# Editing an antibody against ribosomal-protein-alanine N-acetyltransferase

The target is a bacterial ribosomal-protein-alanine N-acetyltransferase: MKIIRKNPENLAPPIGSYAHLSIIPRDAEILVLSGQVGNDLEGNFPTNIEAQLRNALDNVLRNLASEGVSVEGIVKINIWMTELIDRAAFVTIWNEFHGGNPPSTTLAYVTALVQPAVKVEVEAWAAR

The starting antibody Fv, numbered sequentially along each chain: VH: QVHLQQSGAELLRPGTSVKMSCKASGYDSTKHRMGWTKQRPGHGLEWIGDILASYDDINYNEKFKGKATLTADKSSSTAYMQFSSLTSEDSAIYYCARANRLGVGHDAFDYWGQGTSVTVSS VL: DIILTQDELSNPVTSGESVSISCRSSKSLLNLDGHNFLNWFLQRPGQSPQLLIYLGSNRYSGVSDRFSGSGSGTDFTLEISRVKAEDVGVYYCQQTWDPPLTFGGGTKLEIK

Structure prediction before any mutation:
């Protein structure tokens, strides 16, 4: 079972590390995750947004692992942040996460998330 | 048993510095924030800041930025607070307290040290 | 900064009576999951503060059921039933919604 990721030629190339389009096979089982926030297993929210992004992405992977799904099964990721992140740090964290085959992705800066301490939220859809 | 043991009382001159300690036992102190508060007679309790040693992550109340310096020694489970340029307004009892995660994004100080009395004489 | 206001009790309390202590917040402490980010502490004379109530209404482990927290948003109450001599001290509310963490000014409870 493979998710097909494409950058159709009738579109300009992506402006970052993401795929324009992801195709889920007709017979795939779809996994939908609630947004994961930047806390660790002890429940701590570090104040550093880069640490929260790492924690949120780790929480996505933990959630998927409970069903035997890895990063390759991710179809779509939405990333919402309440503060600007250093671009080089984001690129490093994001490349480590997807390993060179990035899913379809939306990244946006928003005014607020559920609590002031929450600076990052990551939502994922996956298939297997 | 969670226990926080603070260093002894200090009598200091204006313009000097003081470094007080809070030794934690009975839990993994690197996984919980250690908060610090100031209590002067007639002024209630003021939050100075906290430190989360696992991330080297320090929060300060803006009122105490530049005045207080929070550090931690992970190997000895000891948190430290240093005050600089002491004045009579720094005469107070200072508490350390463990922040316990009791809800998503909600901590409560469930264990407190016995307090360190600081007196700045003229 | 979030300001917490606590009223003074006008008179000492008779042992065995009930008393209510108020705390008002300048901003809502209600999280979208229904929890309120407010704690209550008791500081007995000569002692460190001790946690009584967390999340607005939850009694901390080992705290007597004579203590009850209620309220939501900006208005909170600590109720103490059958007041005993051991309840003498200063009661503080504290918000943990938005740094800097702030305490109310305290409410002194005295028994006549």
């Amino acid at each position: 079972m493979k998710i097909i990721r494409k950058n159709p030629e009738n579109l300009a190339p992506p402006i970052g590390s993401y795929a324009h389009l992801s195709i889920i096979p007709r017979d795939a089982e779809i996994l939908v995750l609630s947004g994961q926030v930047g806390n660790d297993l002890e429940g701590n929210f570090p104040t550093n947004i880069e640490a929260q992004l790492r924690n949120a992405l780790d929480n996505v992977l933990r959630n998927l692992a409970s069903e035997g799904v890895s990063v390759e099964g991710i179809v779509k990721i939405n990333i919402w942040m309440t503060e600007l992140i250093d671009r080089a740090a984001f690129v490093t964290i994001w490349n480590e996460f997807h390993g060179g085959n990035p899913p379809s992705t939306t990244l946006a800066y928003v005014t607020a998330l559920v609590q002031p301490a929450v600076k990052v939220e990551v939502e994922a859809w996956a298939a297997r | 048993q969670v226990h926080l043991q603070q260093s002894g009382a200090e009598l200091l001159r204006p313009g000097t510095s003081v470094k007080m300690s809070c030794k934690a036992s009975g839990y993994d102190s690197t996984k919980h924030r250690m908060g610090w508060t100031k209590q002067r007679p007639g002024h209630g309790l003021e939050w100075i800041g906290d430190i989360l040693a696992s991330y080297d992550d320090i929060n300060y109340n803006e009122k105490f930025k530049g005045k207080a310096t929070l550090t931690a020694d992970k190997s000895s489970s000891t948190a430290y607070m240093q005050f600089s340029s002491l004045t009579s307004e720094d005469s107070a009892i200072y508490y350390c307290a463990r922040a316990n995660r009791l809800g998503v994004g909600h901590d409560a100080f469930d264990y407190w040290g016995q307090g360190t009395s600081v007196t700045v004489s003229s | 900064d979030i300001i917490l206001t606590q009223d003074e009790l006008s008179n000492p309390v008779t042992s065995g009576e009930s008393v209510s202590i108020s705390c008002r917040s300048s901003k809502s402490l209600l999280n979208l999951d229904g929890h309120n980010f407010l704690n209550w502490f008791l500081q007995r004379p000569g002692q460190s503060p001790q946690l009584l109530i967390y999340l607005g209404s939850n009694r901390y482990s080992g705290v007597s059921d004579r203590f009850s927290g209620s309220g939501s948003g900006t208005d909170f109450t600590l109720e103490i039933s059958r007041v005993k001599a051991e309840d003498v001290g200063v009661y503080y509310c504290q918000q943990t919604w938005d740094p800097p963490l702030t305490f109310g000014g305290g409410t002194k409870l005295e028994i006549k």

All structures and binding effects described here are computed predictions, not laboratory measurements.

1. The first edit is VH D57Q, in CDR-H2. The aspartate rests against target P46 and T47, hydrogen bonding to both the backbone and side chain of T47. Compared with the parent, meaning the best design so far, the edit is predicted to be harmful. The variant has no reliable bound structure. Glutamine is longer and uncharged, so it may miss the geometry those bonds need.

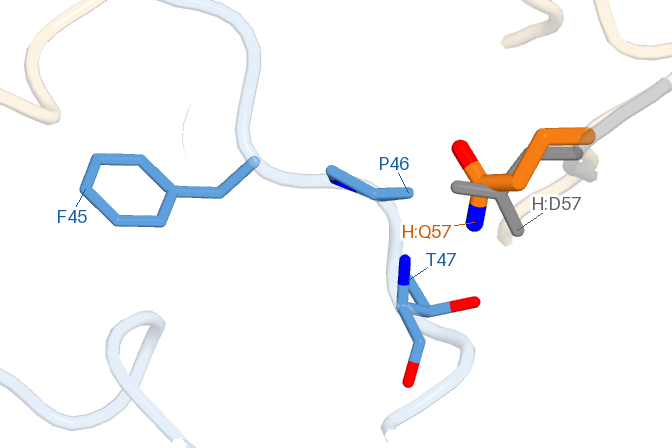
VH D57Q overlaid on the parent's pose near target F45, P46 and T47, with the old side chain gray, the new one orange and target residues blue. Each close-up shows one of several predicted models, with close polar atoms joined by dashes; only those that persist from model to model count as bonds in the text.

2. VH N100L replaces a CDR-H3 asparagine that has no consistent contact with the target. It is predicted to be helpful and is carried forward. Leucine makes no steady contact either, but VH G103 gains a backbone hydrogen bond with target G43, VH N59 bonds to target T47, and VH Y55 packs against target N55. VL F37 loses its packing on target Q115. The benefit looks indirect, perhaps from a better-seated loop.

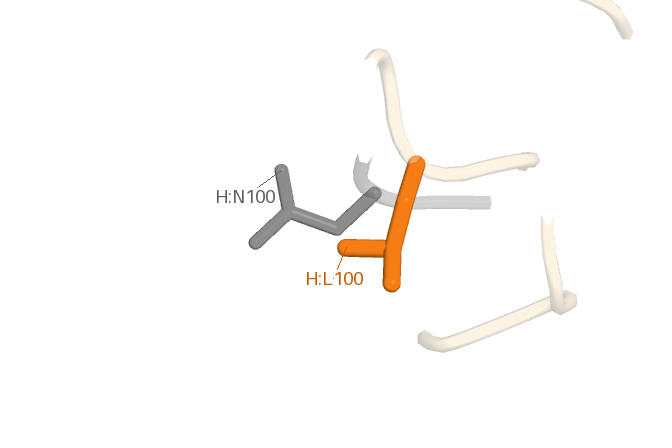
VH N100L, with no target residue near enough to draw.

3. VH L52V shortens a CDR-H2 leucine that lies against target N44. The prediction is that this is very harmful, and no dependable pose emerges. Valine is also hydrophobic, but it branches closer to the backbone and may be unable to fill the same space.

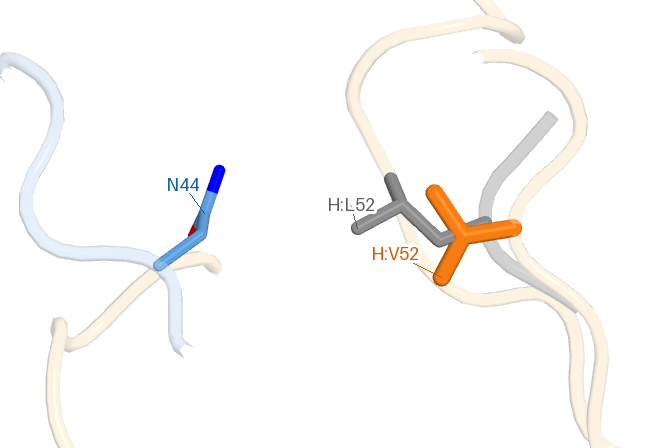
VH L52V beside target N44.

4. In CDR-L1, VL L30E puts a charge in place of a leucine with no regular target contact. This edit is predicted to be helpful, and it joins the parent. The glutamate stays off the interface too, but neighboring VL N31 now packs against target V114 and Q115, and VL F37 returns to Q115. A polar residue here may favor a loop shape that presents those side chains better.

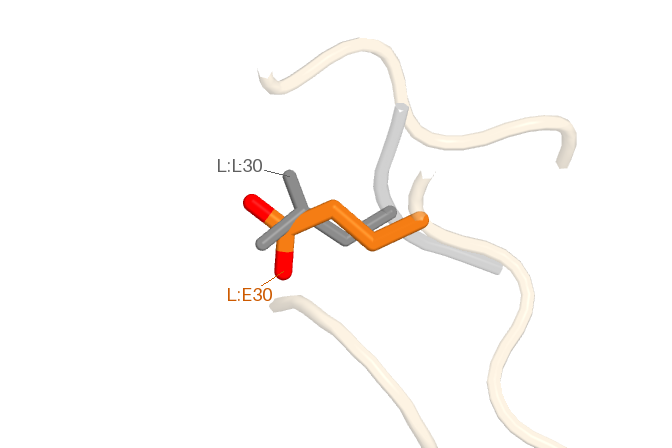
VL L30E, with no target residue within drawing range.

5. VH L102T alters a CDR-H3 leucine that only grazes target G43. The swap is predicted to be harmless but no improvement, so the parent stays. Threonine grazes G43 as well, while VH G103 gains a backbone hydrogen bond to target N39 and VH H106 packs against target A117. A large hydrophobic side chain seems unnecessary here.

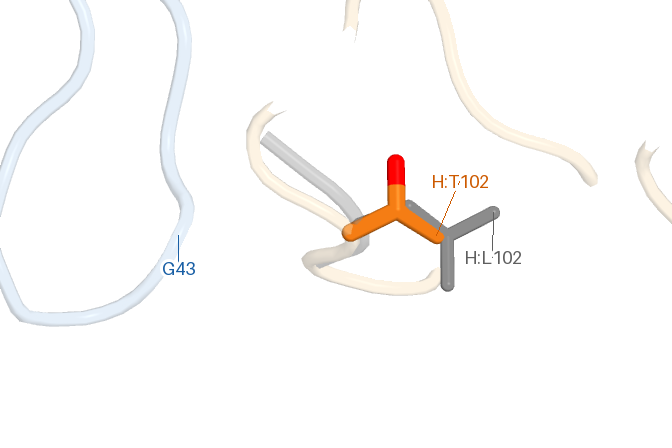
VH L102T next to target G43.

6. VH L102G removes the same leucine's side chain, with its faint touch on target G43. The edit is predicted to be harmful. Glycine forms its own backbone hydrogen bond with G43, and VH V104 packs against target Q115. However, VH G103 loses its bond with G43, and VH R101 stops packing against target E42 and G43. Since threonine is tolerated, the likely problem is the flexibility of consecutive glycines.

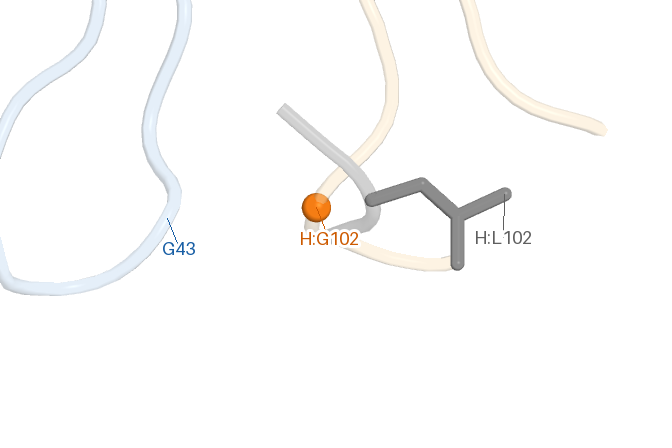
VH L102G next to target G43.

7. VH R101S trims a CDR-H3 arginine that lies along target E42 and G43 and hydrogen bonds to the E42 backbone. It comes out as harmless in the prediction, with no gain, and is not kept. Serine retains only the packing against G43. The arginine's reach to E42 therefore appears dispensable.

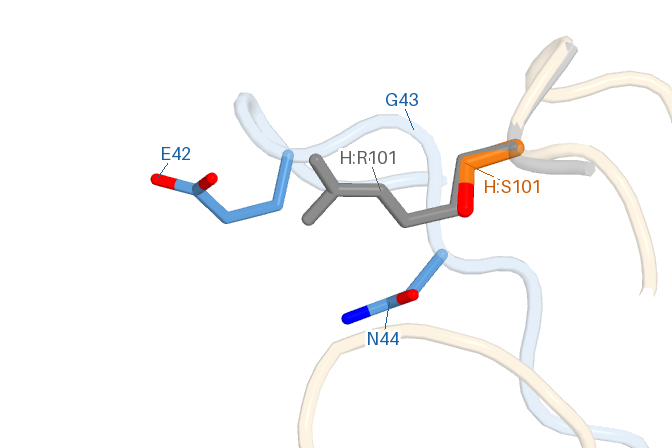
VH R101S with target E42, G43 and N44.

8. VL N31G takes away a CDR-L1 side chain that packs against target V114 and Q115 and hydrogen bonds to Q115. A harmful effect is predicted. Glycine keeps no lasting contact, and a new bond from VH D57 to the target N48 backbone does not compensate. The asparagine probably helps secure this patch.

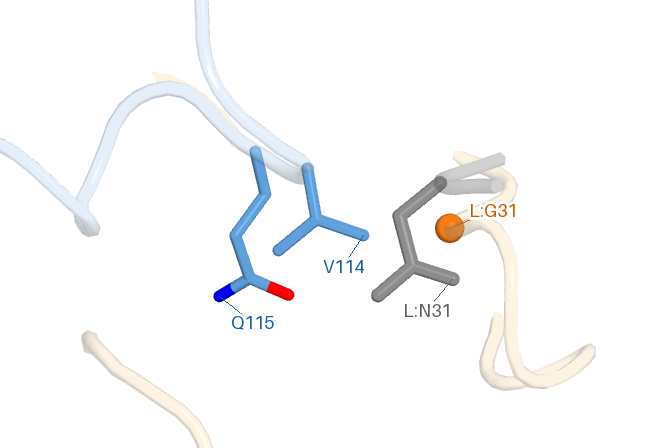
VL N31G near target V114 and Q115.

9. VH H106N changes a CDR-H3 histidine that just brushes target T47 and A117. The edit is predicted to be harmless, though no better, and the parent is retained. Asparagine brushes only A117, which suggests that the ring contributes little.

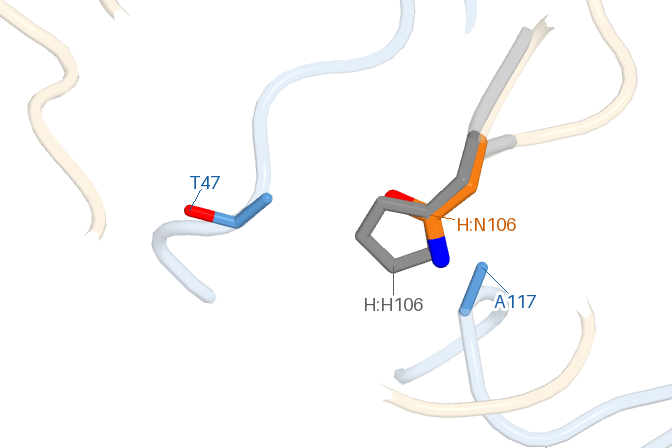
VH H106N with target T47 and A117.

10. VL F37W enlarges a CDR-L1 ring that sits against target Q115. The larger ring is predicted to be harmless, without an advantage, and is not adopted. Tryptophan still covers Q115, and VH V104 gains packing against target F45. Meanwhile VH V104 loses its backbone bond to Q115, and VL N31 slips off target V114. Either aromatic seems to fit, with gains and losses perhaps canceling.

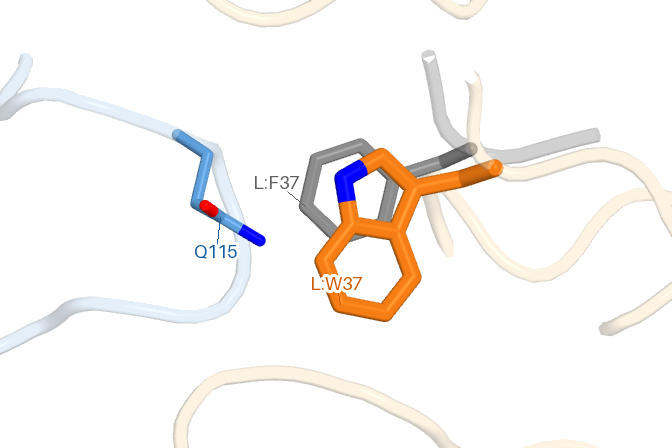
VL F37W against target Q115.

11. VH V104P replaces a CDR-H3 valine whose backbone hydrogen bonds to target Q115. The change is predicted to be harmful. Proline keeps that bond and adds packing against target F45, Q115 and V118, but VH G103 loses its backbone bond with target G43 and VL N31 leaves target V114. Proline's ring may bend the loop unfavorably. The same G43 bond also disappears in trial 6, which hints that it matters.

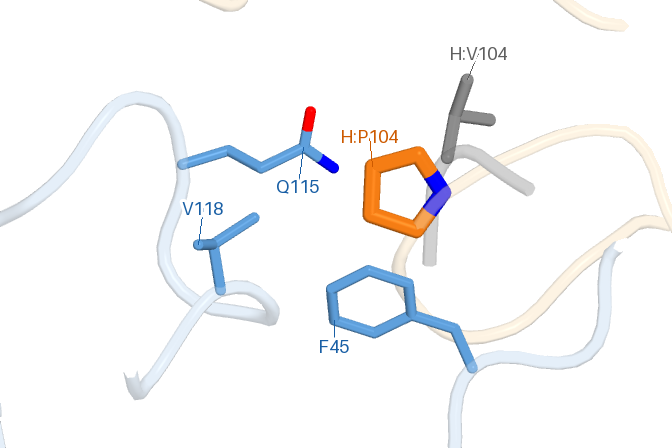
VH V104P among target F45, Q115 and V118.

12. VH H106S returns to the histidine at the fringe of target T47 and A117. Serine is predicted to be harmless, leaving the design about level, so the parent stands. It makes only glancing contact with target Q115 and A117. With histidine, asparagine and serine all comparable, this position appears to carry little of the interface.

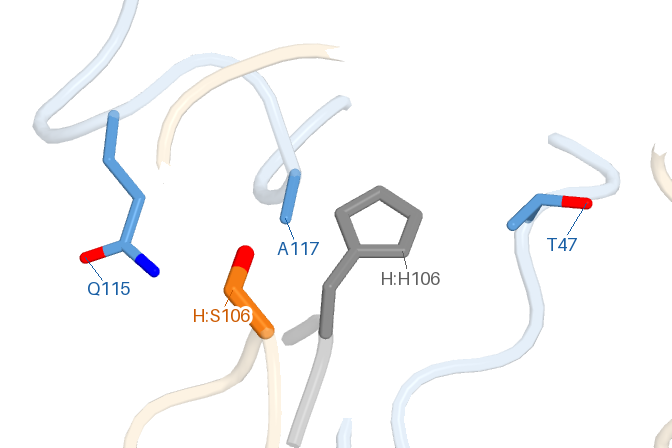
VH H106S with target T47, Q115 and A117.

13. VL N31F puts an aromatic ring where asparagine touches target V114 and Q115 and hydrogen bonds to the latter. This is predicted to be harmful. Phenylalanine packs against both residues, but its side chain cannot form the bond. Glycine loses that bond too, so the position probably needs a polar group to pair with Q115.

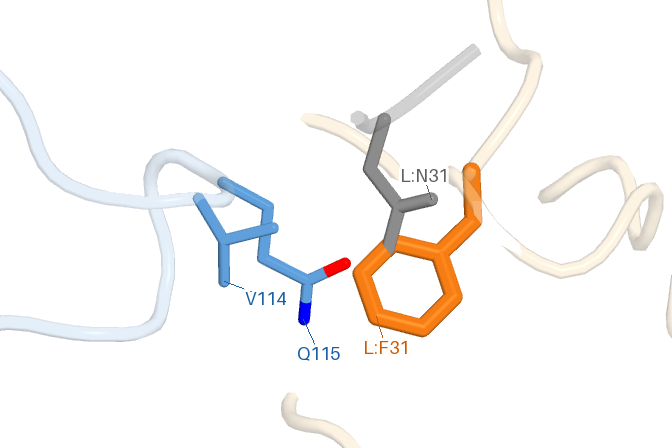
VL N31F near target V114 and Q115.

14. VL L32F swaps out a CDR-L1 leucine nestled against target V114. The prediction marks the edit as harmful. Despite its greater size, phenylalanine hardly reaches V114. A flat, rigid ring may fit this spot less well than leucine's branched chain.

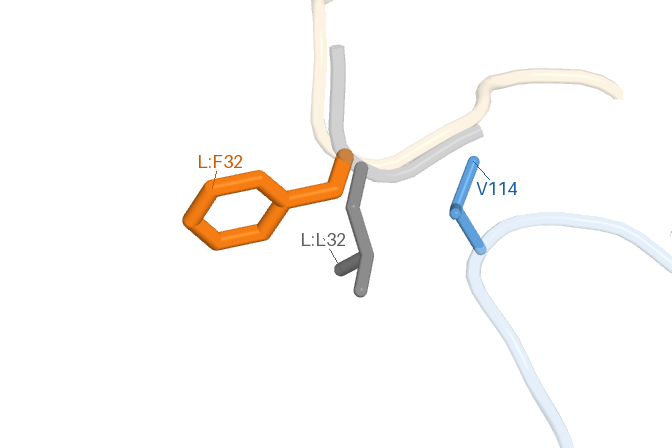
VL L32F beside target V114.

15. VH D57I places a hydrophobic residue where aspartate meets target P46 and hydrogen bonds with target T47. It is predicted to be very harmful, and the variant cannot be placed on the target with confidence. Isoleucine has no side-chain atoms for those bonds. Together with the milder setback from glutamine, this suggests a need for both polarity and aspartate's short reach or charge.

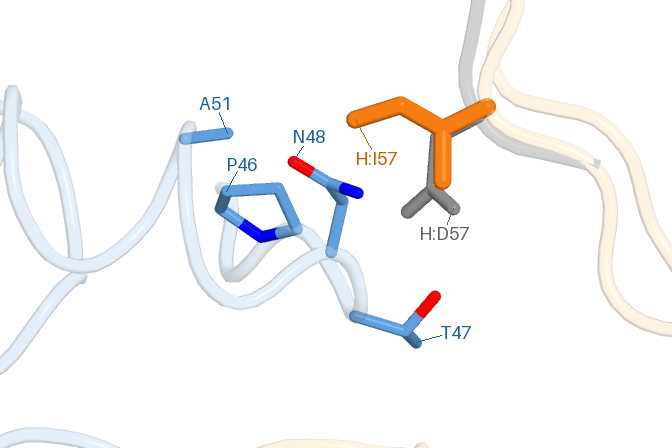
VH D57I overlaid on the parent's pose near target P46, T47, N48 and A51.

16. VH L52K exchanges the leucine against target N44 for a long, positively charged side chain. A very harmful effect is predicted, with no trustworthy binding pose. Although the acidic target residues D40 and E42 are nearby, lysine apparently gains too little from them. Given the valine result, the site seems to need leucine's shape as well as its nonpolar character.

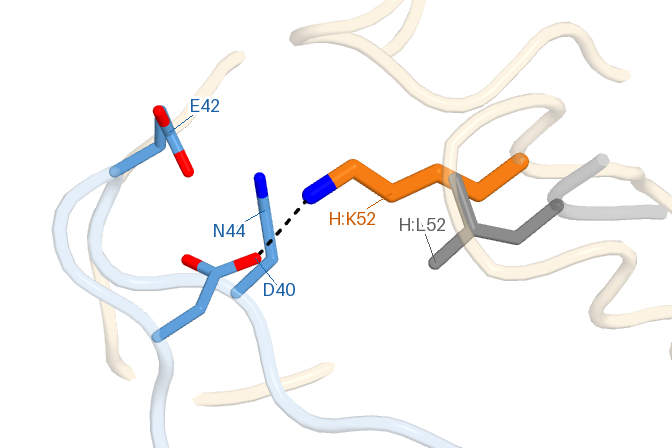
VH L52K with target D40, E42 and N44.

17. VL D33F replaces a CDR-L1 aspartate that merely skims target V114. The edit is predicted to be helpful and is kept. Phenylalanine packs properly against V114, and VH G103 gains a backbone hydrogen bond to target N39. That bond also appears in trial 5 without benefit, so the likelier reason is that a hydrophobic ring suits valine better than a carboxylate does.

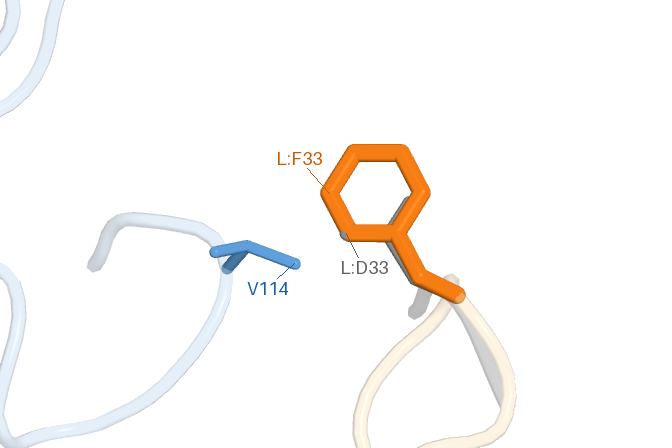
VL D33F beside target V114.

The best design combines VH N100L with VL L30E/D33F. It is predicted to bind far better than the start, with moderate confidence in the modeled interface.

Its sequence: VH: QVHLQQSGAELLRPGTSVKMSCKASGYDSTKHRMGWTKQRPGHGLEWIGDILASYDDINYNEKFKGKATLTADKSSSTAYMQFSSLTSEDSAIYYCARALRLGVGHDAFDYWGQGTSVTVSS VL: DIILTQDELSNPVTSGESVSISCRSSKSLENLFGHNFLNWFLQRPGQSPQLLIYLGSNRYSGVSDRFSGSGSGTDFTLEISRVKAEDVGVYYCQQTWDPPLTFGGGTKLEIK

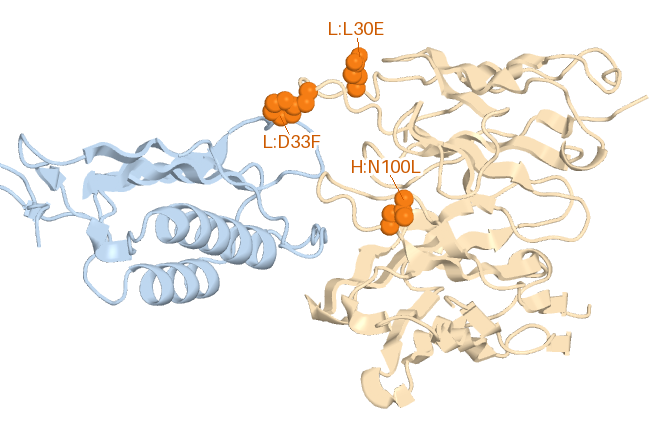
The whole final complex, with the target pale blue, the antibody pale orange and side chains that differ from the start as orange spheres.

The predictions favor a binder that holds two mostly loop patches of this target. Around target N39 to T47, they favor leucine at VH 52 against N44 and a short, hydrogen-bonding aspartate at VH 57 against T47. CDR-H3 seems to depend on backbone geometry, with VH G103 bonding to target G43 and N39, and VH V104 to target Q115. VH 101 and 106 tolerate smaller polar residues, and VH 102 accepts threonine.

Around target V114 to P116, the favored pattern is a hydrogen-bonding asparagine at VL 31, leucine at VL 32, phenylalanine at VL 33 and an aromatic at VL 37. Away from direct contact, leucine at VH 100 and glutamate at VL 30 appear to support the loops.

Other modeled contacts go untested. VH K31 forms a salt bridge with target E42, VH R33 bonds to the target F45 backbone, and VH Y55 bonds to target D40 and N55. VL W97 and D98 pack against target P116.

The predictions argue against changing VH L52 or D57, and against glycine at VH 102 or proline at VH 104. They also disfavor removing the polar side chain at VL 31 or putting phenylalanine at VL 32. Extra contacts are not enough if the loop loses its shape in making them.